**Target:** MKKISVPDRLSGIDPTGPDILGQFAVSGSAMVGLVHIPAGSTDHFWERHGDGDEILYVLEGRACFTALSEDGSPTVKDAAPGDLLILARNEAHQAHIQKDLRLIFITPQEGNEAWTDDPSVTPRH

This target is a cupin domain-containing protein from Alphaproteobacteria.

**Starting design,** an antibody Fv with heavy chain (HC) and light chain (LC), each numbered sequentially: VH: EVQLQQSGAELVRPGASVKLSCKASGYNFLLSSMHWVKQTPVHGLEWIGAIFIVIDETVYNQKFKGKATLTADISSTTAYMELRSLTSEDSAVYFCISYTVDQNGSYWGQGTTLTVSS VL: DIVMTQSPSSLAVSAGEKVTLSCKSSQSLFSSYYGANILAWYQQKPGLSPTLLIYWASNRESGVPDRFTGSGSGTDFTLTITSVQAEDLAVYYCKQAYTYTTFGGGTKLEIK

Folding the sequences together gives this model.
Amino acid sequence: MKKISVPDRLSGIDPTGPDILGQFAVSGSAMVGLVHIPAGSTDHFWERHGDGDEILYVLEGRACFTALSEDGSPTVKDAAPGDLLILARNEAHQAHIQKDLRLIFITPQEGNEAWTDDPSVTPRH
Amino acid sequence: EVQLQQSGAELVRPGASVKLSCKASGYNFLLSSMHWVKQTPVHGLEWIGAIFIVIDETVYNQKFKGKATLTADISSTTAYMELRSLTSEDSAVYFCISYTVDQNGSYWGQGTTLTVSS
Amino acid sequence: DIVMTQSPSSLAVSAGEKVTLSCKSSQSLFSSYYGANILAWYQQKPGLSPTLLIYWASNRESGVPDRFTGSGSGTDFTLTITSVQAEDLAVYYCKQAYTYTTFGGGTKLEIK
Repeated sequence: MKKISVPDRLSGIDPTGPDILGQFAVSGSAMVGLVHIPAGSTDHFWERHGDGDEILYVLEGRACFTALSEDGSPTVKDAAPGDLLILARNEAHQAHIQKDLRLIFITPQEGNEAWTDDPSVTPRH
Repeated sequence: EVQLQQSGAELVRPGASVKLSCKASGYNFLLSSMHWVKQTPVHGLEWIGAIFIVIDETVYNQKFKGKATLTADISSTTAYMELRSLTSEDSAVYFCISYTVDQNGSYWGQGTTLTVSS
Repeated sequence: DIVMTQSPSSLAVSAGEKVTLSCKSSQSLFSSYYGANILAWYQQKPGLSPTLLIYWASNRESGVPDRFTGSGSGTDFTLTITSVQAEDLAVYYCKQAYTYTTFGGGTKLEIK
């Protein structure tokens, strides 16, 4: 999981060319959308995207994201307005929302999995 | 195998504090959350709050702010709840509940009975 | 904070009767993100820890008998037991997990 402060990158940006924030790979199509996530509503949910990377751009709120490497080791990043997150293909991740989060997402159209650590909050497929 | 072992029954006087423990084993404690619930005949189950271990964050039911303090010790895989300024209204059975990604479910401790009596 | 209100507080019925338990929330439990009402029902038999019966308002947990039916949406939810058995003696709790967690006060079911 990679986090980039867009305001920080803009403050030092060279006007003679683009600043490439990262590379993004998807098998097939991706969705671009908006979402509002209430505080405390995702504390039990895990997601993974099998068909590609996911980009999140935080517009409002505050969250803490946990992502798992292939060996299960966690990486934790705080996210605030102006932060861009890149979640790699198959990287399992969870969001803990402290203040209602509003974000732009770019997510693979297919190959997405979600599960919970609390069966009372989602069905299992 | 997931196990939550809660500390034993407590008999305490009004005005004292008590620290209840919940020892976890059999799963990845770091990637879990620990919740605490109060049970009385009058009010049933009441959610007290939660501690999210890896991010080191606590969330409280407003009713229990100032009453309860949740902590965890990662090295001993133990969660704690301290209850302060005890009154007879704090007499209850208290459960810890863990949620963990590895086990896809919620696991309840056996309960700790707290009796506050003069 | 979301307030959960259950009714009745207790009832007693004969085996084979139908019972209906009510749970109301102070605000909607519908998550547009998950496309579901984040409401669960738990059963607590005497001397035991609570166990999950129903999730997402209407989905039975594995091993739960067909006589248990959850229904409702938004702020109003119902647990129905269509033919009460002696083993259904328990306190029944609803729980919201739309934002954080809140339990209802419970409904005690007794079998005559």

Nothing here was tested at the bench: the structures, and every effect on binding, are a model's predictions.

## Variant 1: CDR-H3 and CDR-L3

After HC Thr100 to Ala, LC Thr99 to Ile and LC Tyr100 to Gly, the binder was predicted to hold the target far more loosely than the starting design, which stayed the current lead. HC Thr100 had only grazed target Asp117. LC Thr99 had made a side-chain H-bond to the backbone of target Ala39, while LC Tyr100 packed against target Ala39 and Gly40 and shared a backbone-to-backbone H-bond with Gly40. The model could not place the new interface reliably, so no replacement contacts can be read. Glycine has no side chain to cover this stretch, which may have contributed, but the three mutations were not separated.

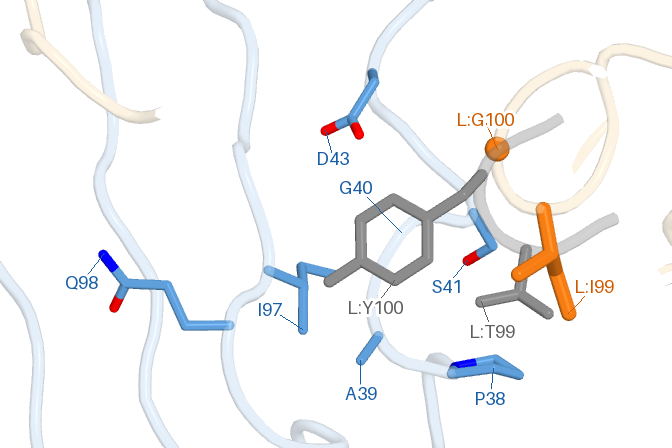
Close-up of LC Tyr100 to Gly and LC Thr99 to Ile, with the old side chains in gray, the new ones in orange and target residues, including Pro38, Ala39 and Gly40, in blue. Here and below, any dashes link polar atoms that lie close in one sampled model; the text goes by what most predictions agree on, which may be fewer bonds.

## Variant 2: CDR-H3

It was through a single mutation, HC Ser106 to Ala, that the binder was modified, and its predicted affinity for the target rose. This variant became the current lead. Ser106 had lightly touched target Asp117 and Pro119; Ala106 touched only Asp117. Elsewhere, LC Tyr34 lost its packing on target Thr42. These contacts do not explain the gain, since the model showed slightly fewer of them.

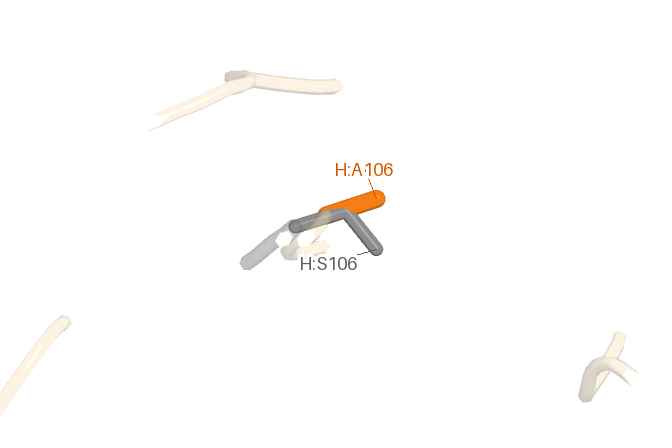
Close-up of HC Ser106 to Ala, where no target residue is close enough to be drawn.

## Variant 3: CDR-H3, CDR-L1 and CDR-L3

With HC Tyr99 to Ser, LC Tyr34 to Phe and LC Tyr100 to His, affinity for the target was predicted to drop sharply, and the current lead was kept. HC Tyr99 had packed on target His44, Asp117 and Asp118; Ser99 reached only Asp117. LC Tyr34 had packed on target Phe45 and Val121 and made a side-chain H-bond to the backbone of Ser41. Phe34 lost that H-bond, though it still packed on Phe45 and now on Thr42. LC His100 kept Gly40 but lost Ala39 and the backbone H-bond. The likeliest reason is the combined loss of aromatic surface and H-bonds, with no way to apportion it.

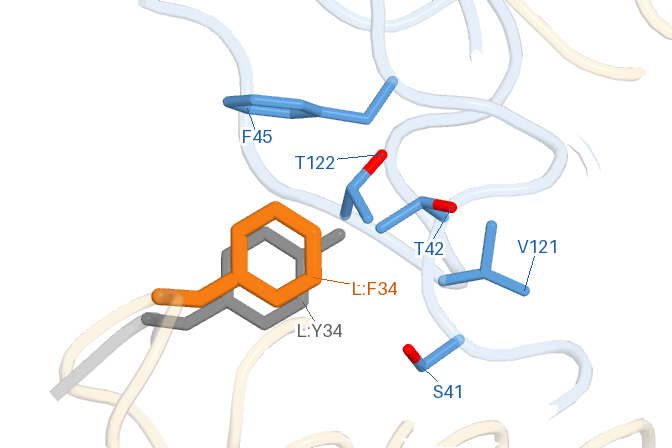
Close-up of LC Tyr34 to Phe, with target residues Ser41, Thr42, Phe45, Val121 and Thr122.

## Variant 4: CDR-H3 and the LC framework

In the variant with HC Asn104 to Arg, HC Gly105 to Asn and LC Tyr55 to His, predicted recognition of the target was far better, and it became the current lead. The backbone of HC Asn104 had made an H-bond to target Arg124; Arg104 instead packed on target Trp115. HC Gly105 had only brushed target Asp117 and Arg124, whereas Asn105 formed a backbone-to-backbone H-bond with Asp117. LC Tyr55 had packed on target Ser120 and Pro123; His55 kept Ser120 and added a side-chain H-bond to the backbone of Thr122. A long, positively charged arginine is a plausible partner for an aromatic tryptophan, but the gain belongs to the three mutations together.

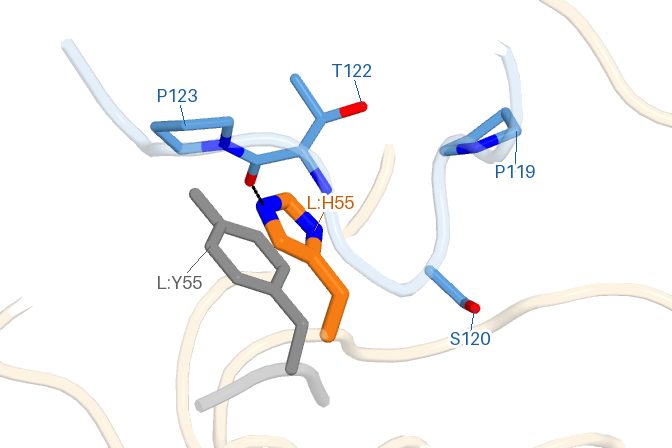
Close-up of LC Tyr55 to His, with target residues Pro119, Ser120, Thr122 and Pro123.

## Variant 5: CDR-H2, CDR-H3 and CDR-L1

Owing to HC Phe52 to Ile, HC Ala106 to Pro and LC Tyr34 to Ile, the complex was predicted to weaken greatly, so the current lead stood. HC Phe52 had packed on target Asp43 and His96, and LC Tyr34 on target Phe45; HC Ala106 only skimmed Asp117 and Pro119. The modelled interface was too uncertain to show what the new residues did. Two aromatic rings were lost at once, and proline's rigidity may have disturbed CDR-H3, but the variant cannot tell these apart.

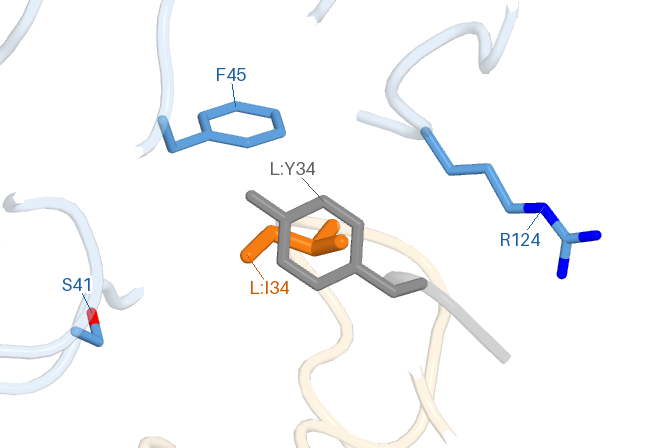
Close-up of LC Tyr34 to Ile, with target residues Ser41, Phe45 and Arg124.

## Variant 6: CDR-L2

After LC Glu61 to Tyr, the binder was predicted to hold the target about as tightly as the current lead, which was retained. Glu61 had made slight contact with target Pro119, and Tyr61 packed on it properly. LC Tyr42 also gained a side-chain H-bond to target Ser120. An aromatic ring suits proline better than a charged carboxylate does, yet the added contacts brought no clear predicted benefit.

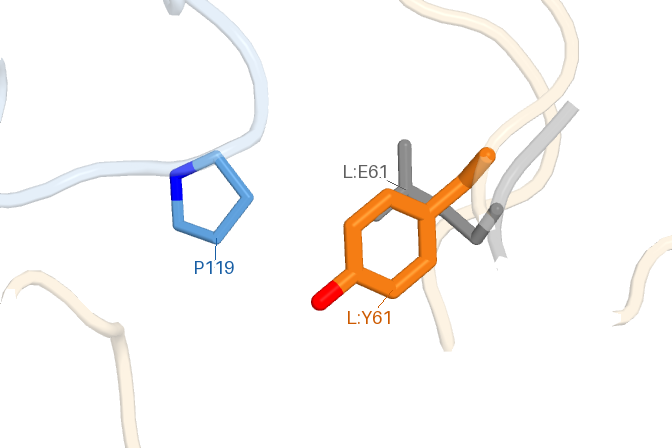
Close-up of LC Glu61 to Tyr beside target Pro119.

## Variant 7: CDR-H2, CDR-H3 and CDR-L2

It was through HC Phe52 to Leu, HC Arg104 to Ile and LC Trp56 to Leu that the binder was modified, and its predicted affinity fell steeply. The current lead was unchanged. HC Leu52 kept target His96 but lost Asp43. HC Ile104 gave up Trp115 for weak touches on Thr116, Asp117 and Pro119. LC Trp56 had packed on target Val121, Thr122 and Pro123, with a side-chain H-bond to the backbone of Val121; Leu56 kept only the packing on Val121 and Pro123. The backbone H-bond between HC Asn105 and target Asp117 also disappeared. Ile104 lacks arginine's length and charge, which may have mattered, though the three mutations came together.

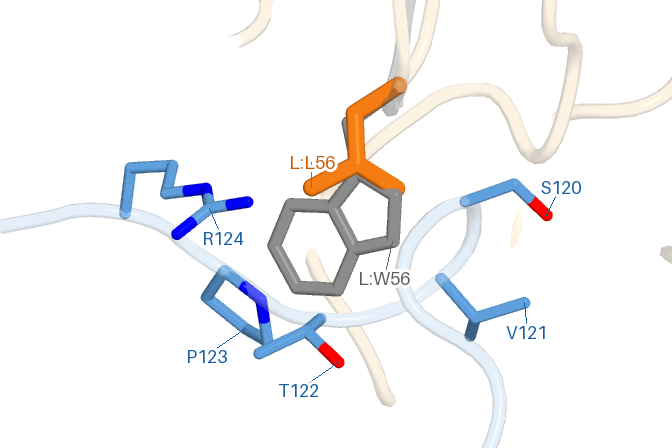
Close-up of LC Trp56 to Leu, with target residues Ser120, Val121, Thr122, Pro123 and Arg124.

## Variant 8: CDR-L1

With LC Tyr33 to Thr, affinity for the target was predicted to stay about the same, and the current lead was kept. Tyr33 had made a side-chain H-bond to target Glu47, while the shorter Thr33 had no lasting contact. LC His55 gained packing on target Pro119. Either the Glu47 H-bond contributed little or the new packing made up for it.

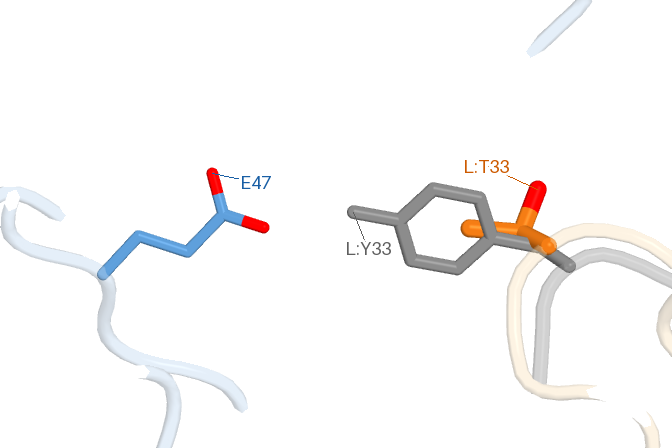
Close-up of LC Tyr33 to Thr near target Glu47.

## Variant 9: CDR-L3

In the LC Ala97 to Ser variant, predicted recognition of the target was intact, neither clearly better nor worse, and the current lead remained. Ala97 had lightly touched target Val121; Ser97 touched Ser120 as well. LC Tyr33 gained packing on target Val35. Serine is nearly as small as alanine, which fits so modest an effect.

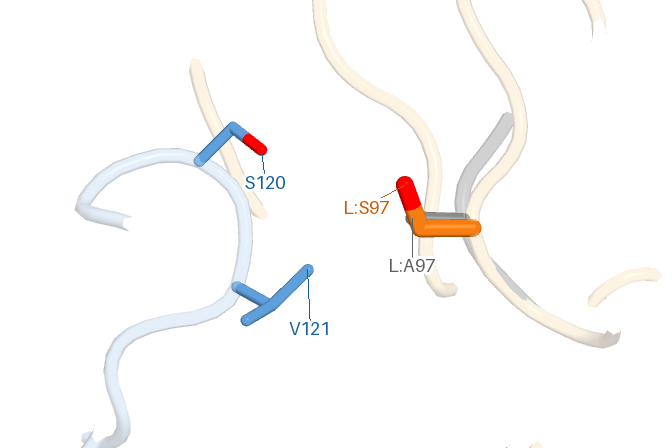
Close-up of LC Ala97 to Ser, with target residues Ser120 and Val121.

## Variant 10: CDR-H3, CDR-L1 and CDR-L2

Owing to HC Ala106 to Tyr, LC Tyr34 to Asp and LC Asn59 to Asp, the complex was predicted to weaken, and the current lead was not replaced. HC Tyr106 packed on target Pro119, and LC Asp59 formed a salt bridge with target Arg124 where Asn59 had no lasting contact. Against these gains, LC Asp34 lost the packing on target Phe45. The H-bonds from HC Asn105 to target Asp117 and from LC Tyr33 to target Glu47 were lost too. A small charged side chain is a poor substitute for an aromatic one beside phenylalanine, which may explain part of the decline.

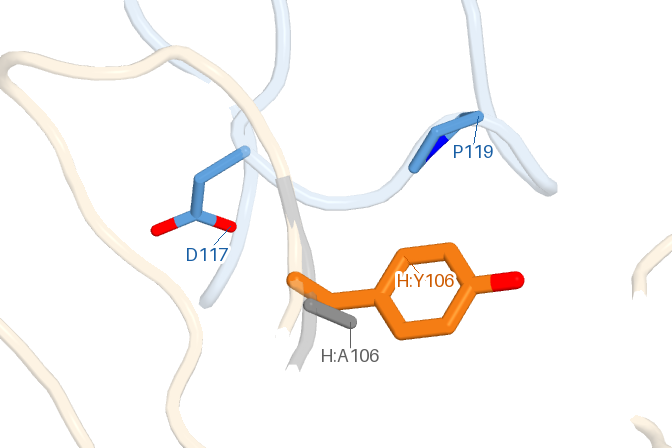
Close-up of HC Ala106 to Tyr, with target residues Asp117 and Pro119.

## Variant 11: CDR-L3

After LC Lys95 to Ser, LC Tyr98 to Asn and LC Thr99 to Ile, the binder was predicted to grip the target far more loosely than the current lead, which stayed in place. Lys95 had formed a salt bridge with target Asp118 and an H-bond to Ser120. Tyr98 and Thr99 had made only light contacts around target Pro38 to Ser41. The new interface could not be modelled with confidence. Uncharged serine cannot replace the salt bridge, a likely but unisolated part of the loss.

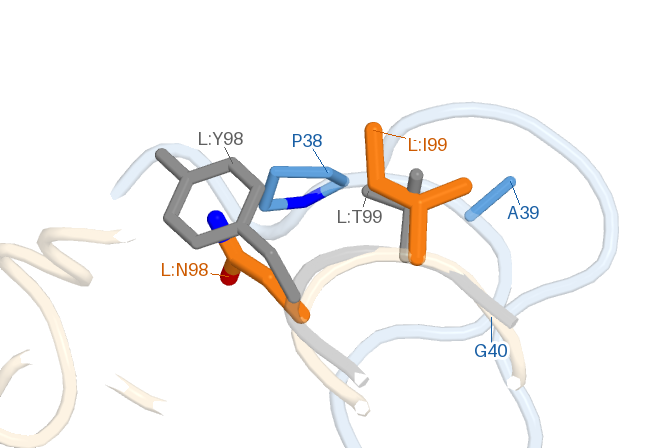
Close-up of LC Thr99 to Ile and LC Tyr98 to Asn, with target residues Pro38, Ala39 and Gly40.

## Variant 12: CDR-H1 and CDR-H3

It was through HC Leu30 to Tyr, HC Tyr99 to Lys and HC Arg104 to Ser that the binder was modified, and its predicted affinity fell by a large margin. The current lead was kept. Leu30 had just touched target Pro74, Tyr99 had packed on His44, Asp117 and Asp118, and Arg104 had packed on Trp115. No dependable new contacts emerged from the model. Lysine's charge might have been expected to suit the two aspartates, but it did not rescue the combination; short Ser104 probably could not cover Trp115.

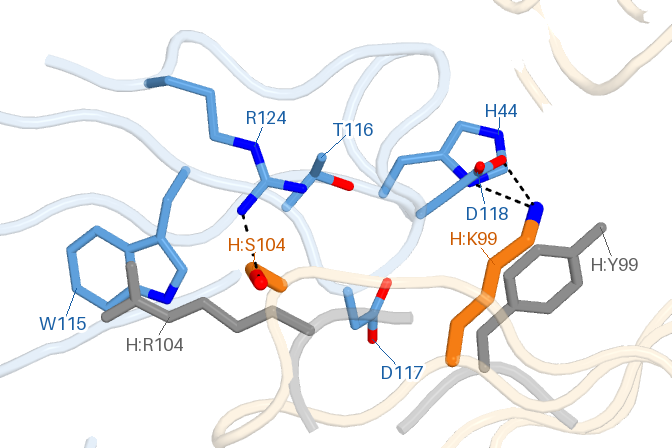
Close-up of HC Tyr99 to Lys and HC Arg104 to Ser, with target residues including His44, Trp115, Asp117 and Asp118.

## Variant 13: LC framework, CDR-L2 and CDR-L3

With LC His55 to Tyr, LC Asn59 to Thr and LC Tyr100 to Gly, affinity for the target was predicted to decrease greatly, leaving the current lead as it was. His55 had packed on target Ser120, with a side-chain H-bond to the backbone of Thr122. Asn59 had no lasting contact, and Tyr100 still held Ala39 and Gly40. The resulting interface was again unresolved. Losing the Tyr100 side chain is a plausible contributor, as in Variant 1, but neither variant tested it alone.

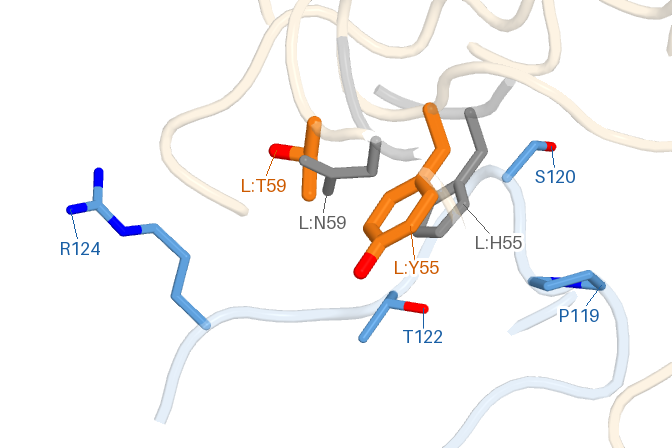
Close-up of LC His55 to Tyr and LC Asn59 to Thr, with target residues Pro119, Ser120, Thr122 and Arg124.

## Variant 14: CDR-L2 and CDR-L3

In the variant with LC Trp56 to Val, LC Glu61 to Tyr and LC Ala97 to Ser, predicted recognition of the target was better, and it became the current lead. Val56 kept the packing on target Val121 and Pro123 but lost Thr122 and the H-bond to the Val121 backbone. Tyr61 packed on Pro119, and Ser97 still only touched Val121. LC His55 added packing on Pro119 and a side-chain H-bond to its backbone, while HC Glu57 gained a salt bridge with target Arg62. Tyr61 and Ser97 had each been neutral alone, so the gain may come from Val56 or from the combination.

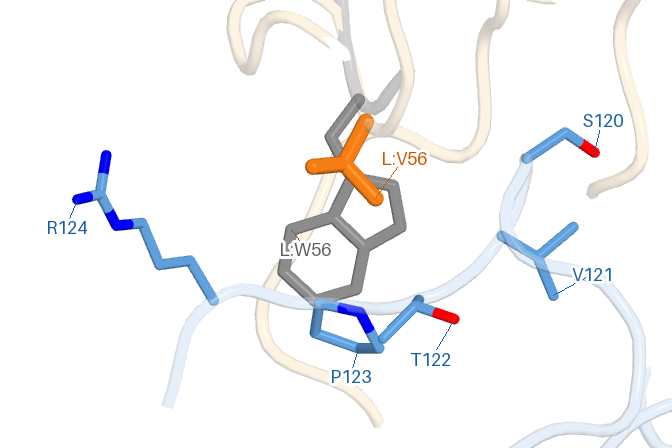
Close-up of LC Trp56 to Val, with target residues Ser120, Val121, Thr122, Pro123 and Arg124.

## Variant 15: CDR-H3, CDR-L1 and CDR-L2

Owing to HC Arg104 to Ile, LC Ala40 to Asn and LC Tyr61 to Val, the complex was predicted to weaken severely, and the current lead was retained. Ile104 packed on target Thr116 and Asp117 instead of Trp115. Asn40 lost Ala40's packing on Ser120, and Val61 lost Tyr61's packing on Pro119. The binder shifted on the target: LC Tyr33 found new contacts with Ile37, Arg124 and His125, while HC Val54 lost Pro74 and HC Glu57 lost its salt bridge with Arg62. The new contacts apparently did not compensate, though no single mutation can be blamed.

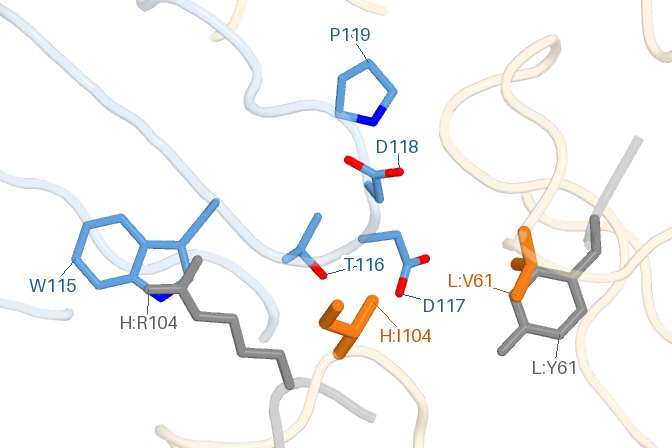
Close-up of HC Arg104 to Ile and LC Tyr61 to Val, with target residues Trp115, Thr116, Asp117, Asp118 and Pro119.

## Final design

The overall best was Variant 14, predicted to bind far better than the starting design. It carries HC Asn104 to Arg, Gly105 to Asn and Ser106 to Ala, and LC Tyr55 to His, Trp56 to Val, Glu61 to Tyr and Ala97 to Ser.

**Final design:** VH: EVQLQQSGAELVRPGASVKLSCKASGYNFLLSSMHWVKQTPVHGLEWIGAIFIVIDETVYNQKFKGKATLTADISSTTAYMELRSLTSEDSAVYFCISYTVDQRNAYWGQGTTLTVSS VL: DIVMTQSPSSLAVSAGEKVTLSCKSSQSLFSSYYGANILAWYQQKPGLSPTLLIHVASNRYSGVPDRFTGSGSGTDFTLTITSVQAEDLAVYYCKQSYTYTTFGGGTKLEIK

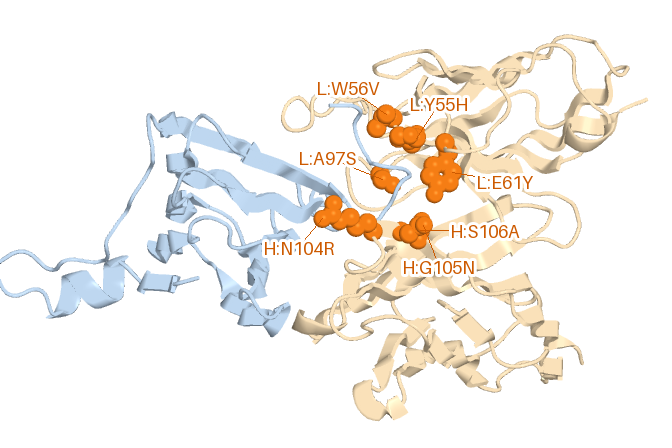
The whole final complex, with the target in pale blue, the binder in pale orange and the side chains that differ from the start as orange spheres.

## What this target wants from a binder

The predictions favor aromatic side chains at HC Phe52, beside target Asp43 and His96; at HC Tyr99, beside His44, Asp117 and Asp118; and at LC Tyr34 and Tyr100, facing Phe45 and the Ala39–Gly40 stretch. Every replacement tried at these positions sat in a losing combination, so their individual weight is unknown. The same doubt applies to LC Lys95, whose positive charge pairs with target Asp118.

At HC 104, the predictions favor a long, positively charged arginine against Trp115; variants with Ile or Ser there all fell far behind. At HC 106 they favor small alanine, the one gain seen from a single mutation, while Pro and Tyr appeared only in weaker variants. LC His55 suits the Pro119–Thr122 stretch by combining packing with H-bonds to the target's backbone.

Some positions look forgiving. LC Tyr33 to Thr, Ala97 to Ser and Glu61 to Tyr were each neutral alone, and LC Val56 was accepted in the best design. The predictions advise against trimming the aromatic contacts, removing the charge at LC 95 or HC 104, or counting on one new contact to offset several lost ones.